# Reading a Nanobody Against MntR, One Mutant at a Time

The target is the transcriptional regulator MntR from a Rhodospirillaceae bacterium.

Target sequence: MTDSDSVKSKLGPPPEGTGAISAHMTPDRQASHFKRARQAREIEIVEDYVELVADLIDEQGEARAVDIAKRLGVTGATVNKMISRLKQMGLVNAEPYRSIFLTKEGRTVAEASRARHHVVVAFLRAVGVDEATAWADAEGMEHRCSPETLEAFSEFVKKQKM

Starting nanobody: QVQLVESGGGLVQPGGSLRLSCAASGFSSLIFQMGWYRQAPGKQRELVARFGIYGSTDYADSVKGRFTISGDNAKNTVYLQMNSLKPEDTAVYYCNAASLDGESDFDAYPYWGQGTQVTVSS

Backbone model:
């Protein structure tokens, strides 16, 4: 029995009402959900940038826009726009042609993002997801999970260690 | 259909207090900063206070210790508690929001409310 077959054989049909809920959404409710989802993706990108700045500082002692552009596969112009926004948000200090520094709040955001990522990865590993898949899936999940859900994940993992 | 709706302005005696509110609606992209600016007759519009989505605050020197900005991100609403008001605080107070533009790779666009009058007079 493969792990893939075991997972598929244990998955029942979607919970009753899941499809019906989607089908009964009013246009206004559906638009509101899409707006929240868009905003969540925007927060994810902001926090990914801040975490990358922290990673570069930790790995090589400094973070520069060119390094960020290389790591993310985006243009320097795109990075410069986002760094300007991060500065406006109070998350970084940055000047042209100089290293990017995290503010106290920026460091807090980076550390919280790292912690959320690791909680989700640990949970996925505990339920049998391989490491590479767990890291990839956690990247998309961590920003969608409420603090309540993340706490439940963390508690589940602790109980498994017992 | 982007809207910023200010409320809470009015006439108050020196030493009094007012609480301004600003509710944002119709935004499809993230509002990462909201705040208050003011403009007195014959003067340039100036920053009063800013509130970032991660809890950062910034105040003009002239209002520090007297004004407090706070926000409710779930309601896209920002508040300005104004205490120990002085005649010099008389101005039109404008709500401002900075939002990311999801179509332009997160370029920020400032949006402004219509303003609410605050008058501090005997």
């Amino acid at each position: 029995m493969t792990d893939s077959d075991s997972v598929k054989s244990k998955l029942g049909p979607p919970p009753e009402g899941t499809g019906a809920i989607s089908a009964h959404m009013t246009p206004d409710r559906q638009a509101s959900h899409f707006k929240r989802a868009r905003q969540a993706r925007e927060i994810e990108i902001v926090e990914d940038y801040v975490e990358l700045v922290a990673d570069l500082i930790d790995e090589q002692g400094e973070a520069r826009a060119v390094d960020i552009a290389k790591r993310l596969g985006v243009t320097g112009a795109t990075v410069n726009k986002m760094i300007s926004r991060l500065k406006q948000m109070g998350l970084v200090n940055a000047e042209p042609y100089r290293s990017i520094f995290l503010t106290k709040e920026g460091r807090t955001v980076a550390e919280a993002s790292r912690a959320r990522h690791h909680v989700v990865v640990a949970f996925l590993r505990a339920v049998g997801v391989d490491e590479a898949t767990a890291w990839a899936d956690a990247e998309g999940m961590e920003h969608r999970c409420s603090p309540e859900t993340l706490e439940a994940f963390s508690e589940f993992v602790k109980k498994q260690k017992m | 259909q982007v809207q910023l709706v200010e409320s809470g302005g009015g006439l108050v005696q020196p030493g009094g207090s007012l609480r301004l509110s600003c509710a944002a609606s119709g935004f499809s992209s993230l509002i990462f900063q909201m705040g208050w600016y003011r403009q007195a007759p014959g003067k340039q519009r100036e920053l009063v206070a800013r509130f970032g989505i991660y809890g950062s605050t910034d105040y003009a020197d002239s209002v520090k210790g007297r004004f407090t900005i706070s926000g409710d991100n779930a309601k896209n609403t920002v508040y300005l508690q104004m205490n120990s008001l002085k005649p010099e605080d008389t101005a039109v107070y404008y709500c401002n929001a900075a939002s990311l533009d999801g179509e332009s790779d997160f370029d920020a666009y400032p949006y402004w409310g219509q303003g609410t009058q605050v008058t501090v007079s005997s």

The structures are models, and every effect on binding described here rests on a computed judgment of the interface, not on an experiment. Residue numbers simply count along each chain as shown, not by an antibody numbering scheme.

## 1. L30F

The L30F mutant's affinity for the target is estimated to be lower than that of the parent, meaning the best design so far, which here was the starting nanobody. Leu30 sits in CDR1, where it lay against the target's Glu42 and Ile43 and made a backbone hydrogen bond to Glu42. Phe30 could not be placed with confidence, so its contacts can't be read. The larger aromatic ring may simply have fitted poorly. Leu30 stayed.

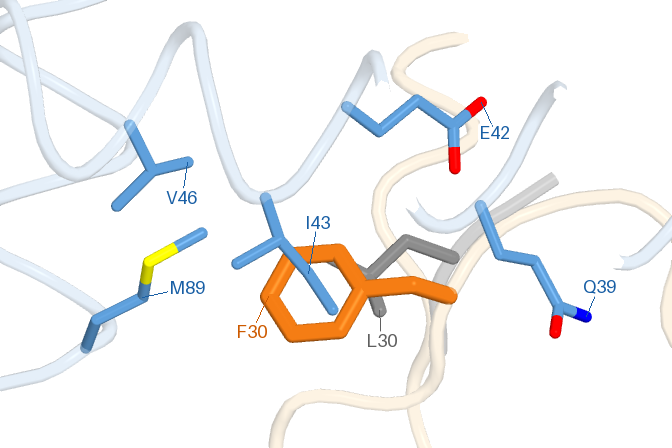
Close-up of L30F, with the old side chain in gray, the new one in orange and target residues, including Glu42 and Ile43, in blue. These views use one predicted model apiece and draw its polar contacts as dashes; the text follows the consensus of the predictions, so the two can differ.

## 2. L30I, A98L and D105E

Consider L30I in CDR1 together with A98L and D105E in CDR3. Relative to the parent, the predicted affinity of this binder for the target was raised. Ile30 kept Leu30's contacts and added the target's Gln39. Leu98 grazed Gln88, where Ala98 had no steady contact. Glu105 reached Ile45 and made a backbone hydrogen bond to Arg85, while the binder's Phe106 moved from Ile45 to Thr78. The extra nonpolar surface may have helped, but the three substitutions can't be separated. All three were carried forward.

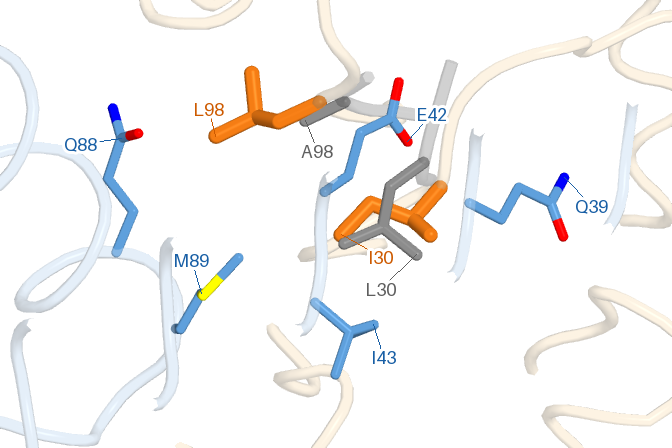
Close-up of L30I and A98L near the target's Gln39, Glu42, Ile43, Gln88 and Met89.

## 3. F32M

Per the predictions, F32M appears to boost binding. In CDR1, Phe32 had touched the target's Arg85, Gln88 and Met89; Met32 kept Arg85 and Met89 but gave up Gln88. Nearby, the binder's Ile53 gained Met89 and Ser56 gained Glu105, while Ser56 lost its hydrogen bond to the backbone of Met89. Ser28 also lost a backbone hydrogen bond to Arg38, and Asp107 lost its packing on Lys81. With contacts both won and lost, a plausible reason is that unbranched, flexible methionine suits this spot better than a rigid ring. Met32 joined the parent.

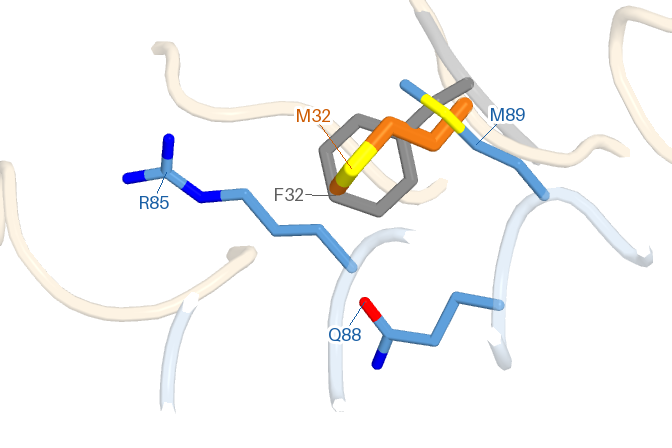
Close-up of F32M beside the target's Arg85, Gln88 and Met89.

## 4. A108Y

Against the parent, A108Y likely loses on binding, and by a wide margin. Ala108, in CDR3, had only a marginal contact with the target's Gln88. The model gave no reliable position for Tyr108. The likeliest reading is one of size: a bulky aromatic side chain was asked to fit where a methyl group had been. Ala108 was retained.

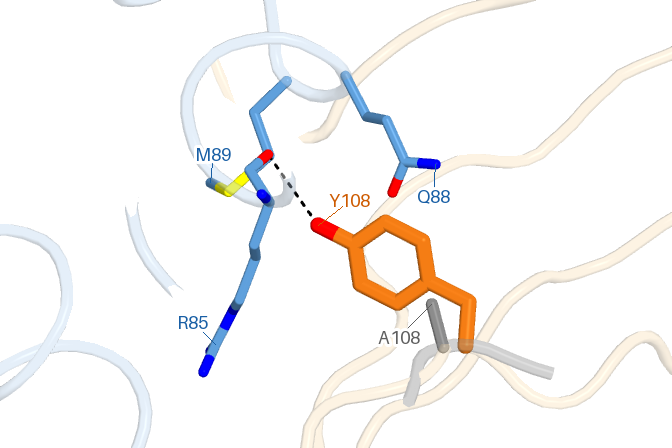
Close-up of A108Y near the target's Arg85, Gln88 and Met89.

## 5. I30V, Y54F and A108L

The mutant combining I30V in CDR1, Y54F in CDR2 and A108L in CDR3 is predicted to grip the target less tightly. Val30 preserved every listed contact of Ile30. Phe54 lost Tyr54's hydrogen bond to the target's Glu47, as expected without the hydroxyl, yet touched more residues: Ile43, Val46, Glu47 and Met89 as well as Leu91 and Val109. Leu108 gained Arg85 and a firmer hold on Gln88. Elsewhere, Met32 lost Arg85, Ile53 lost Met89 and Leu98 lost Gln88. More contacts at the changed positions did not mean a better prediction, and no single substitution can be blamed. The parent was unchanged.

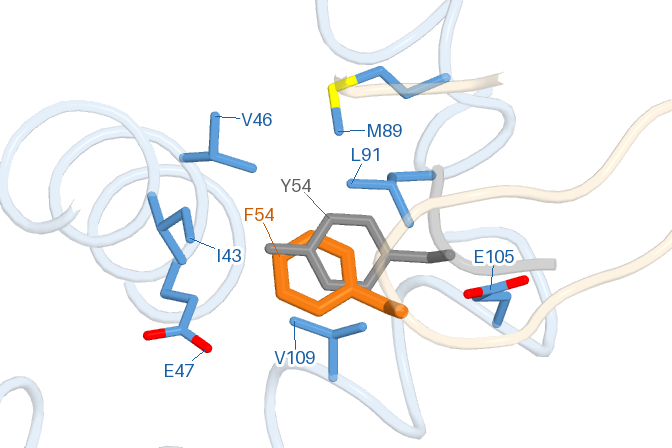
Close-up of Y54F among the target's Ile43, Val46, Glu47, Met89, Leu91 and Val109.

## 6. E105D

The E105D mutant's affinity for the target is estimated to be higher than that of the parent. This CDR3 substitution kept the negative charge but shortened the side chain. The backbone hydrogen bond at position 105 passed from the target's Arg85 to Lys81. The shorter side chain may have let the loop settle differently, though one exchanged bond is a thin explanation. Asp105 was carried forward, alongside Ile30, Met32 and Leu98.

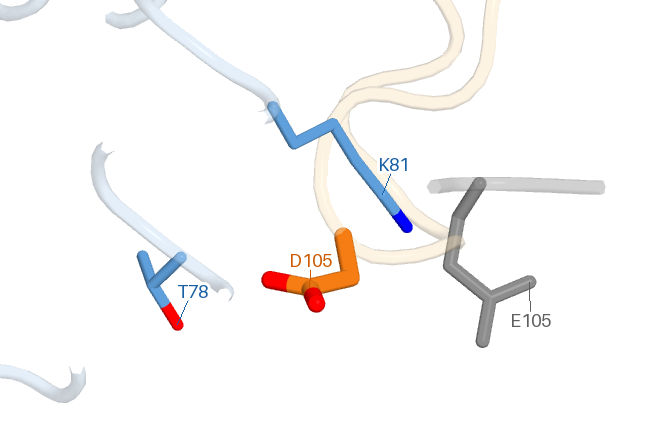
Close-up of E105D, with the old binder laid onto the new pose, near the target's Thr78 and Lys81.

## 7. I30L, M32F and G102F

Consider I30L and M32F in CDR1 with G102F in CDR3. Relative to the parent, the modelled affinity of this binder for the target was lowered. Leu30 lost contact with the target's Gln39, while Phe32 regained Gln88. Phe102 covered Glu42, Ile45 and Val46, where Gly102 had no steady contact. Meanwhile, Ser29 lost its hydrogen bond to Glu42 and Leu98 lost Gln88. The new aromatic surface evidently did not make up for the rest, but which change cost most remains open. None was kept.

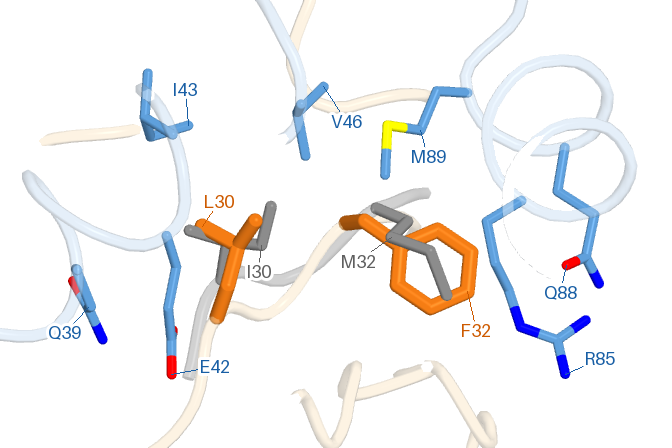
Close-up of I30L and M32F near the target's Gln39, Glu42, Ile43, Arg85, Gln88 and Met89.

## 8. L100G

Per the modelling, L100G appears to be neutral. Leu100, in CDR3, had lain against the target's Glu42 and Arg85, and glycine gave up both contacts. In return, the binder's Ser29 gained a backbone hydrogen bond to Gln39, and Phe106 reached Val46. Those gains may have offset the loss. The parent kept Leu100.

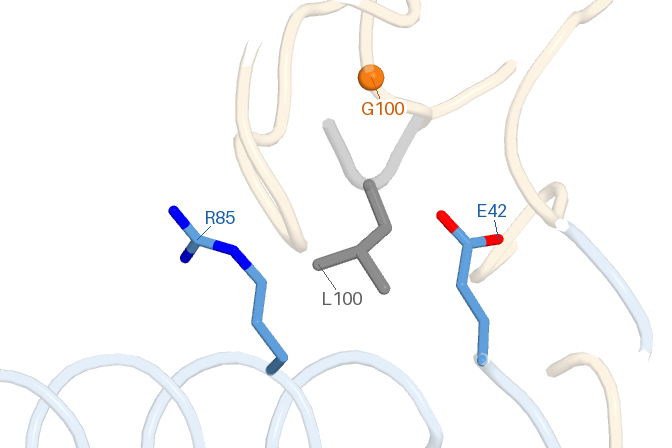
Close-up of L100G beside the target's Glu42 and Arg85.

## 9. Y54N, F106W and D107W

Against the parent, the mutant with Y54N in CDR2 and F106W and D107W in CDR3 likely loses on binding, by a large margin. Tyr54 had covered the target's Val46, Met89, Leu91 and Val109. Phe106 had touched Ile45 and Met82 and made a backbone hydrogen bond to Arg85, and Asp107 had formed a salt bridge with Lys81. None of the three replacements was placed confidently. Tryptophan has no charge to pair with Lys81, which may be part of the cost, but the substitutions were never separated. The parent stood.

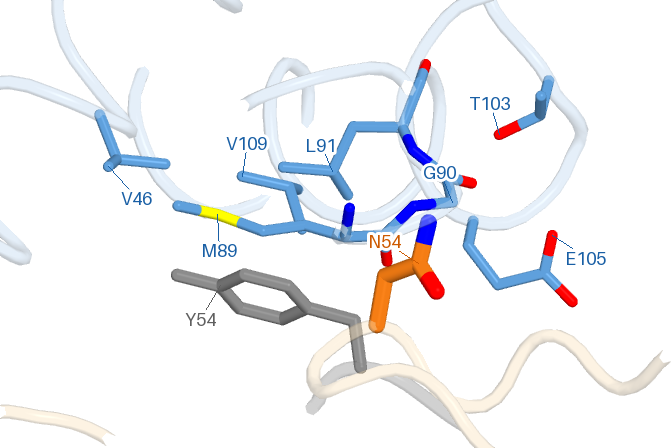
Close-up of Y54N, laid onto the earlier design's pose, near the target's Val46, Met89, Leu91 and Val109.

## 10. S29P

The S29P form of the binder is predicted to grip the target far less tightly. Ser29, in CDR1, made a hydrogen bond to the target's Glu42. Proline has no hydroxyl with which to replace it, a probable contributor to the drop. The model could not settle on a position for Pro29, so nothing more can be read from its contacts. Ser29 remained.

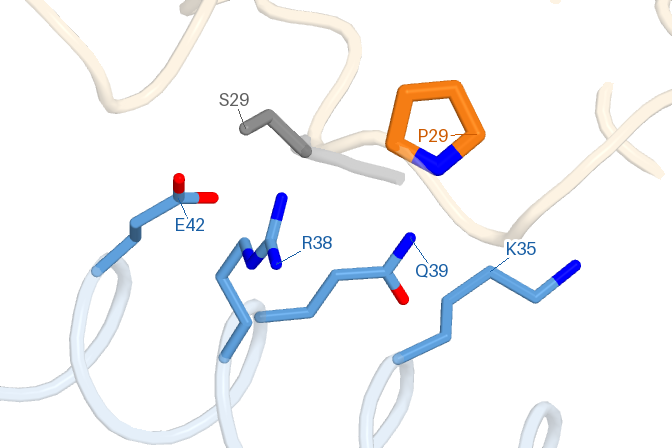
Close-up of S29P, laid onto the earlier design's pose, near the target's Lys35, Arg38, Gln39 and Glu42.

## 11. D105S

The D105S mutant's affinity for the target is estimated to be lower than that of the parent. In CDR3, the backbone hydrogen bond at position 105 moved from the target's Lys81 back to Arg85, the same partner seen with Glu105. Serine is small and polar like aspartate, but uncharged. The change of partner may matter more than the side chain itself, though the contacts don't settle it. Asp105 was kept.

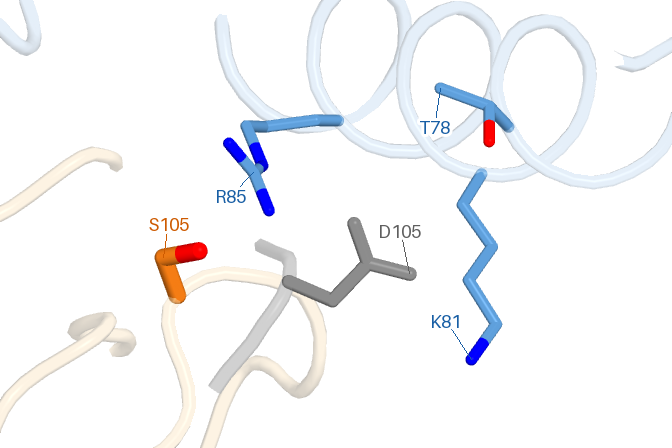
Close-up of D105S near the target's Thr78, Lys81 and Arg85.

## 12. M32F, L98A and D105G

Consider M32F in CDR1 with L98A and D105G in CDR3. Relative to the parent, the computed affinity of this binder for the target was sharply lowered. Phe32 exchanged the target's Arg85 for Gln88, Ala98 lost Leu98's hold on Gln88, and Gly105 lost the backbone hydrogen bond to Lys81. The binder's Gln33 also lost its hydrogen bond to the backbone of Gln88, and Ile53 lost Met89. Trimming two side chains probably removed useful contact, but the shares can't be divided. The parent was unchanged.

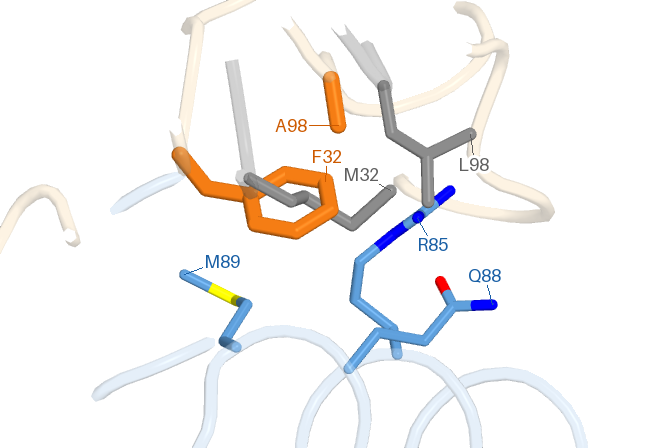
Close-up of M32F and L98A near the target's Arg85, Gln88 and Met89.

## 13. S28Y, I30L and S56K

Per the predictions, S28Y and I30L in CDR1 with S56K in CDR2 appear to compromise binding. Tyr28 settled against the target's Lys35 and made a backbone hydrogen bond to Arg38. Leu30 again lacked the Gln39 contact that Ile30 had. Lys56 left Glu105 for Gly90, so no charge pairing with that glutamate appeared, and Gln33 lost its hydrogen bond to the backbone of Gln88. The group doesn't reveal which substitution did the harm. None was adopted.

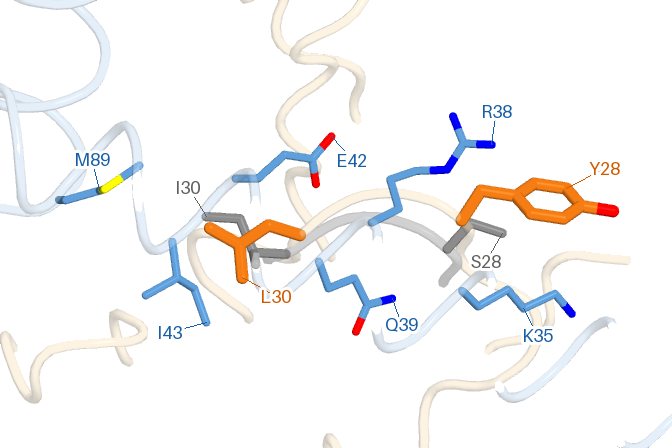
Close-up of S28Y and I30L near the target's Lys35, Arg38, Gln39, Glu42 and Ile43.

## 14. L100G, D105N and P110D

Against the parent, the mutant with L100G, D105N and P110D, all in CDR3, likely wins on binding. Gly100 again gave up the target's Glu42 and Arg85. Asn105 kept the backbone hydrogen bond to Lys81, and Asp110, like Pro110, had no steady contact. Around them, the binder's Ser28 and Ser29 gained backbone hydrogen bonds to Arg38 and Gln39, and Ser104 gained one to Glu42. L100G alone had looked neutral, so the gain may come from the other two substitutions or from the combination. All three were carried forward.

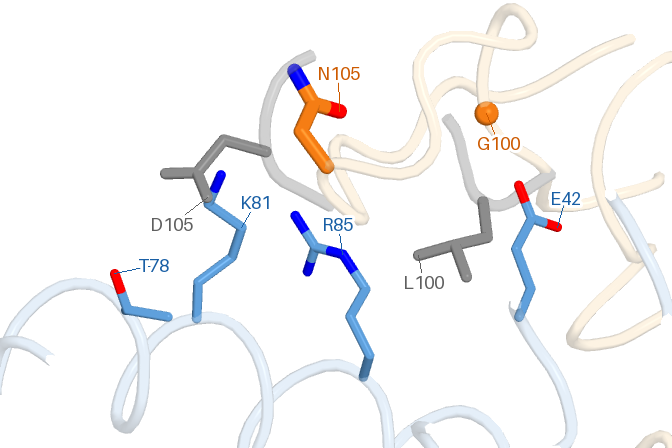
Close-up of L100G and D105N near the target's Glu42, Thr78, Lys81 and Arg85.

## 15. S29L

The S29L form of the binder is predicted to grip the target far less tightly. Ser29 now made a backbone hydrogen bond to the target's Gln39 as well as its hydrogen bond to Glu42. Leucine's nonpolar side chain cannot supply the second, a likely part of the loss, and Leu29 had no trustworthy placement in the model. Ser29 stayed in the parent.

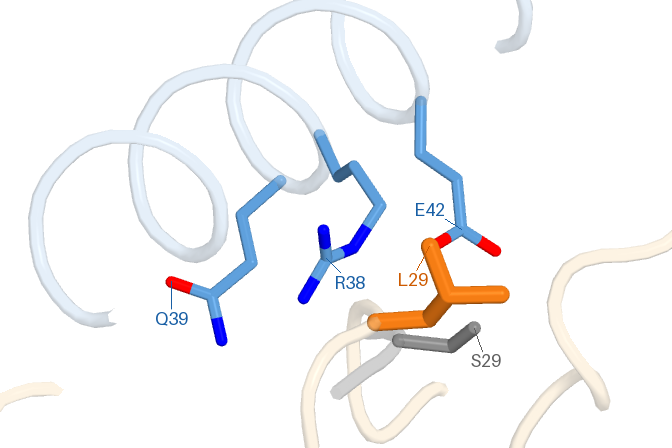
Close-up of S29L near the target's Arg38, Gln39 and Glu42.

## 16. G52K

The G52K mutant's affinity for the target is estimated to be far lower than that of the parent. Gly52, in CDR2, only brushed the target's Met89, and Lys52 found no steady contact at all. The damage showed elsewhere: the binder's Ser28 lost its backbone hydrogen bond to Arg38, Ile53 lost Met89 and Ser104 lost Glu42. A long, charged side chain may be hard to accommodate here. Gly52 was kept.

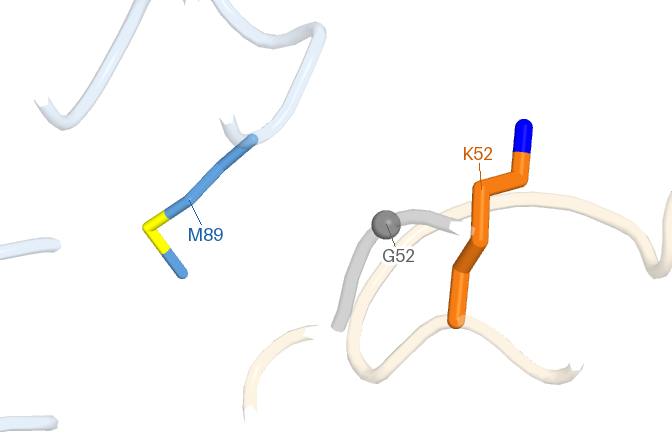
Close-up of G52K beside the target's Met89.

## 17. G52E, S56R and S104D

Consider G52E and S56R in CDR2 with S104D in CDR3. Relative to the parent, the predicted affinity of this binder for the target was lowered. Glu52 packed against the target's Met89, and Arg56 against Glu105. Asp104, however, lost both the hydrogen bond and the packing that Ser104 had with Glu42, plausibly because two negative charges repel. Ser28 also lost its backbone hydrogen bond to Arg38. The three effects remain entangled, and the parent stood.

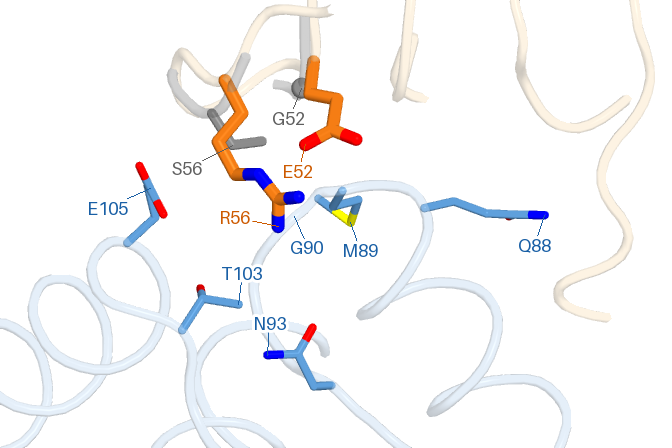
Close-up of G52E and S56R near the target's Gln88, Met89, Gly90 and Glu105.

## The final design

The best design overall was the mutant from section 14. It differs from the starting nanobody by L30I, F32M, A98L, L100G, D105N and P110D, and its binding is predicted to be far better.

Final nanobody: QVQLVESGGGLVQPGGSLRLSCAASGFSSIIMQMGWYRQAPGKQRELVARFGIYGSTDYADSVKGRFTISGDNAKNTVYLQMNSLKPEDTAVYYCNALSGDGESNFDAYDYWGQGTQVTVSS

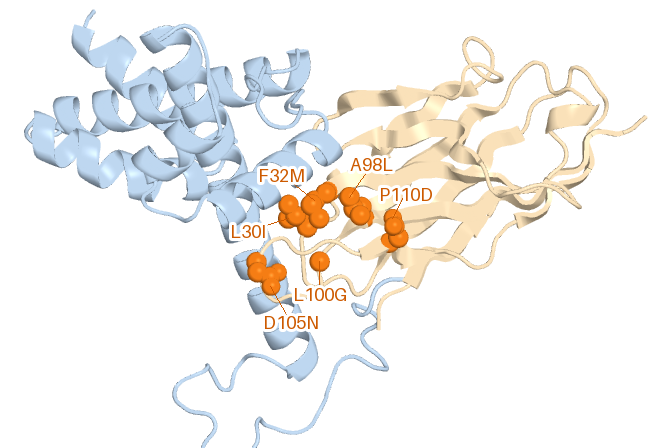
The whole final complex, with the target in pale blue, the binder in pale orange and the side chains that differ from the start as orange spheres.

## What this target wants from a binder

The predictions favor a CDR1 that meets the target's Gln39, Glu42 and Ile43 with small, well-matched side chains. Position 29 is the clearest case: serine bonds to Glu42, and both proline and leucine, each tried alone, were predicted to be far worse. At position 30 they favor isoleucine; phenylalanine alone looked worse, while leucine and valine appeared only in weaker groups. At position 32, methionine beat phenylalanine when tested alone.

In CDR3, position 105 seems to want a short side chain, with its backbone bonded to Lys81. Aspartate looked better than glutamate or serine, and asparagine came with a winning group. Leucine at 98, touching Gln88, is favored more tentatively, since it was only ever changed in company. Phe106 fills a largely nonpolar area and Asp107 pairs with Lys81, so keeping an aromatic and an acid there is sensible, though they were tested only together, along with Tyr54. Position 100 tolerates glycine.

What to avoid is mostly bulk or charge in tight places: tyrosine at 108, lysine at 52 and, less certainly, an acid at 104 facing Glu42. New contacts alone are a poor guide, since several mutants gained them and were still predicted to bind less well.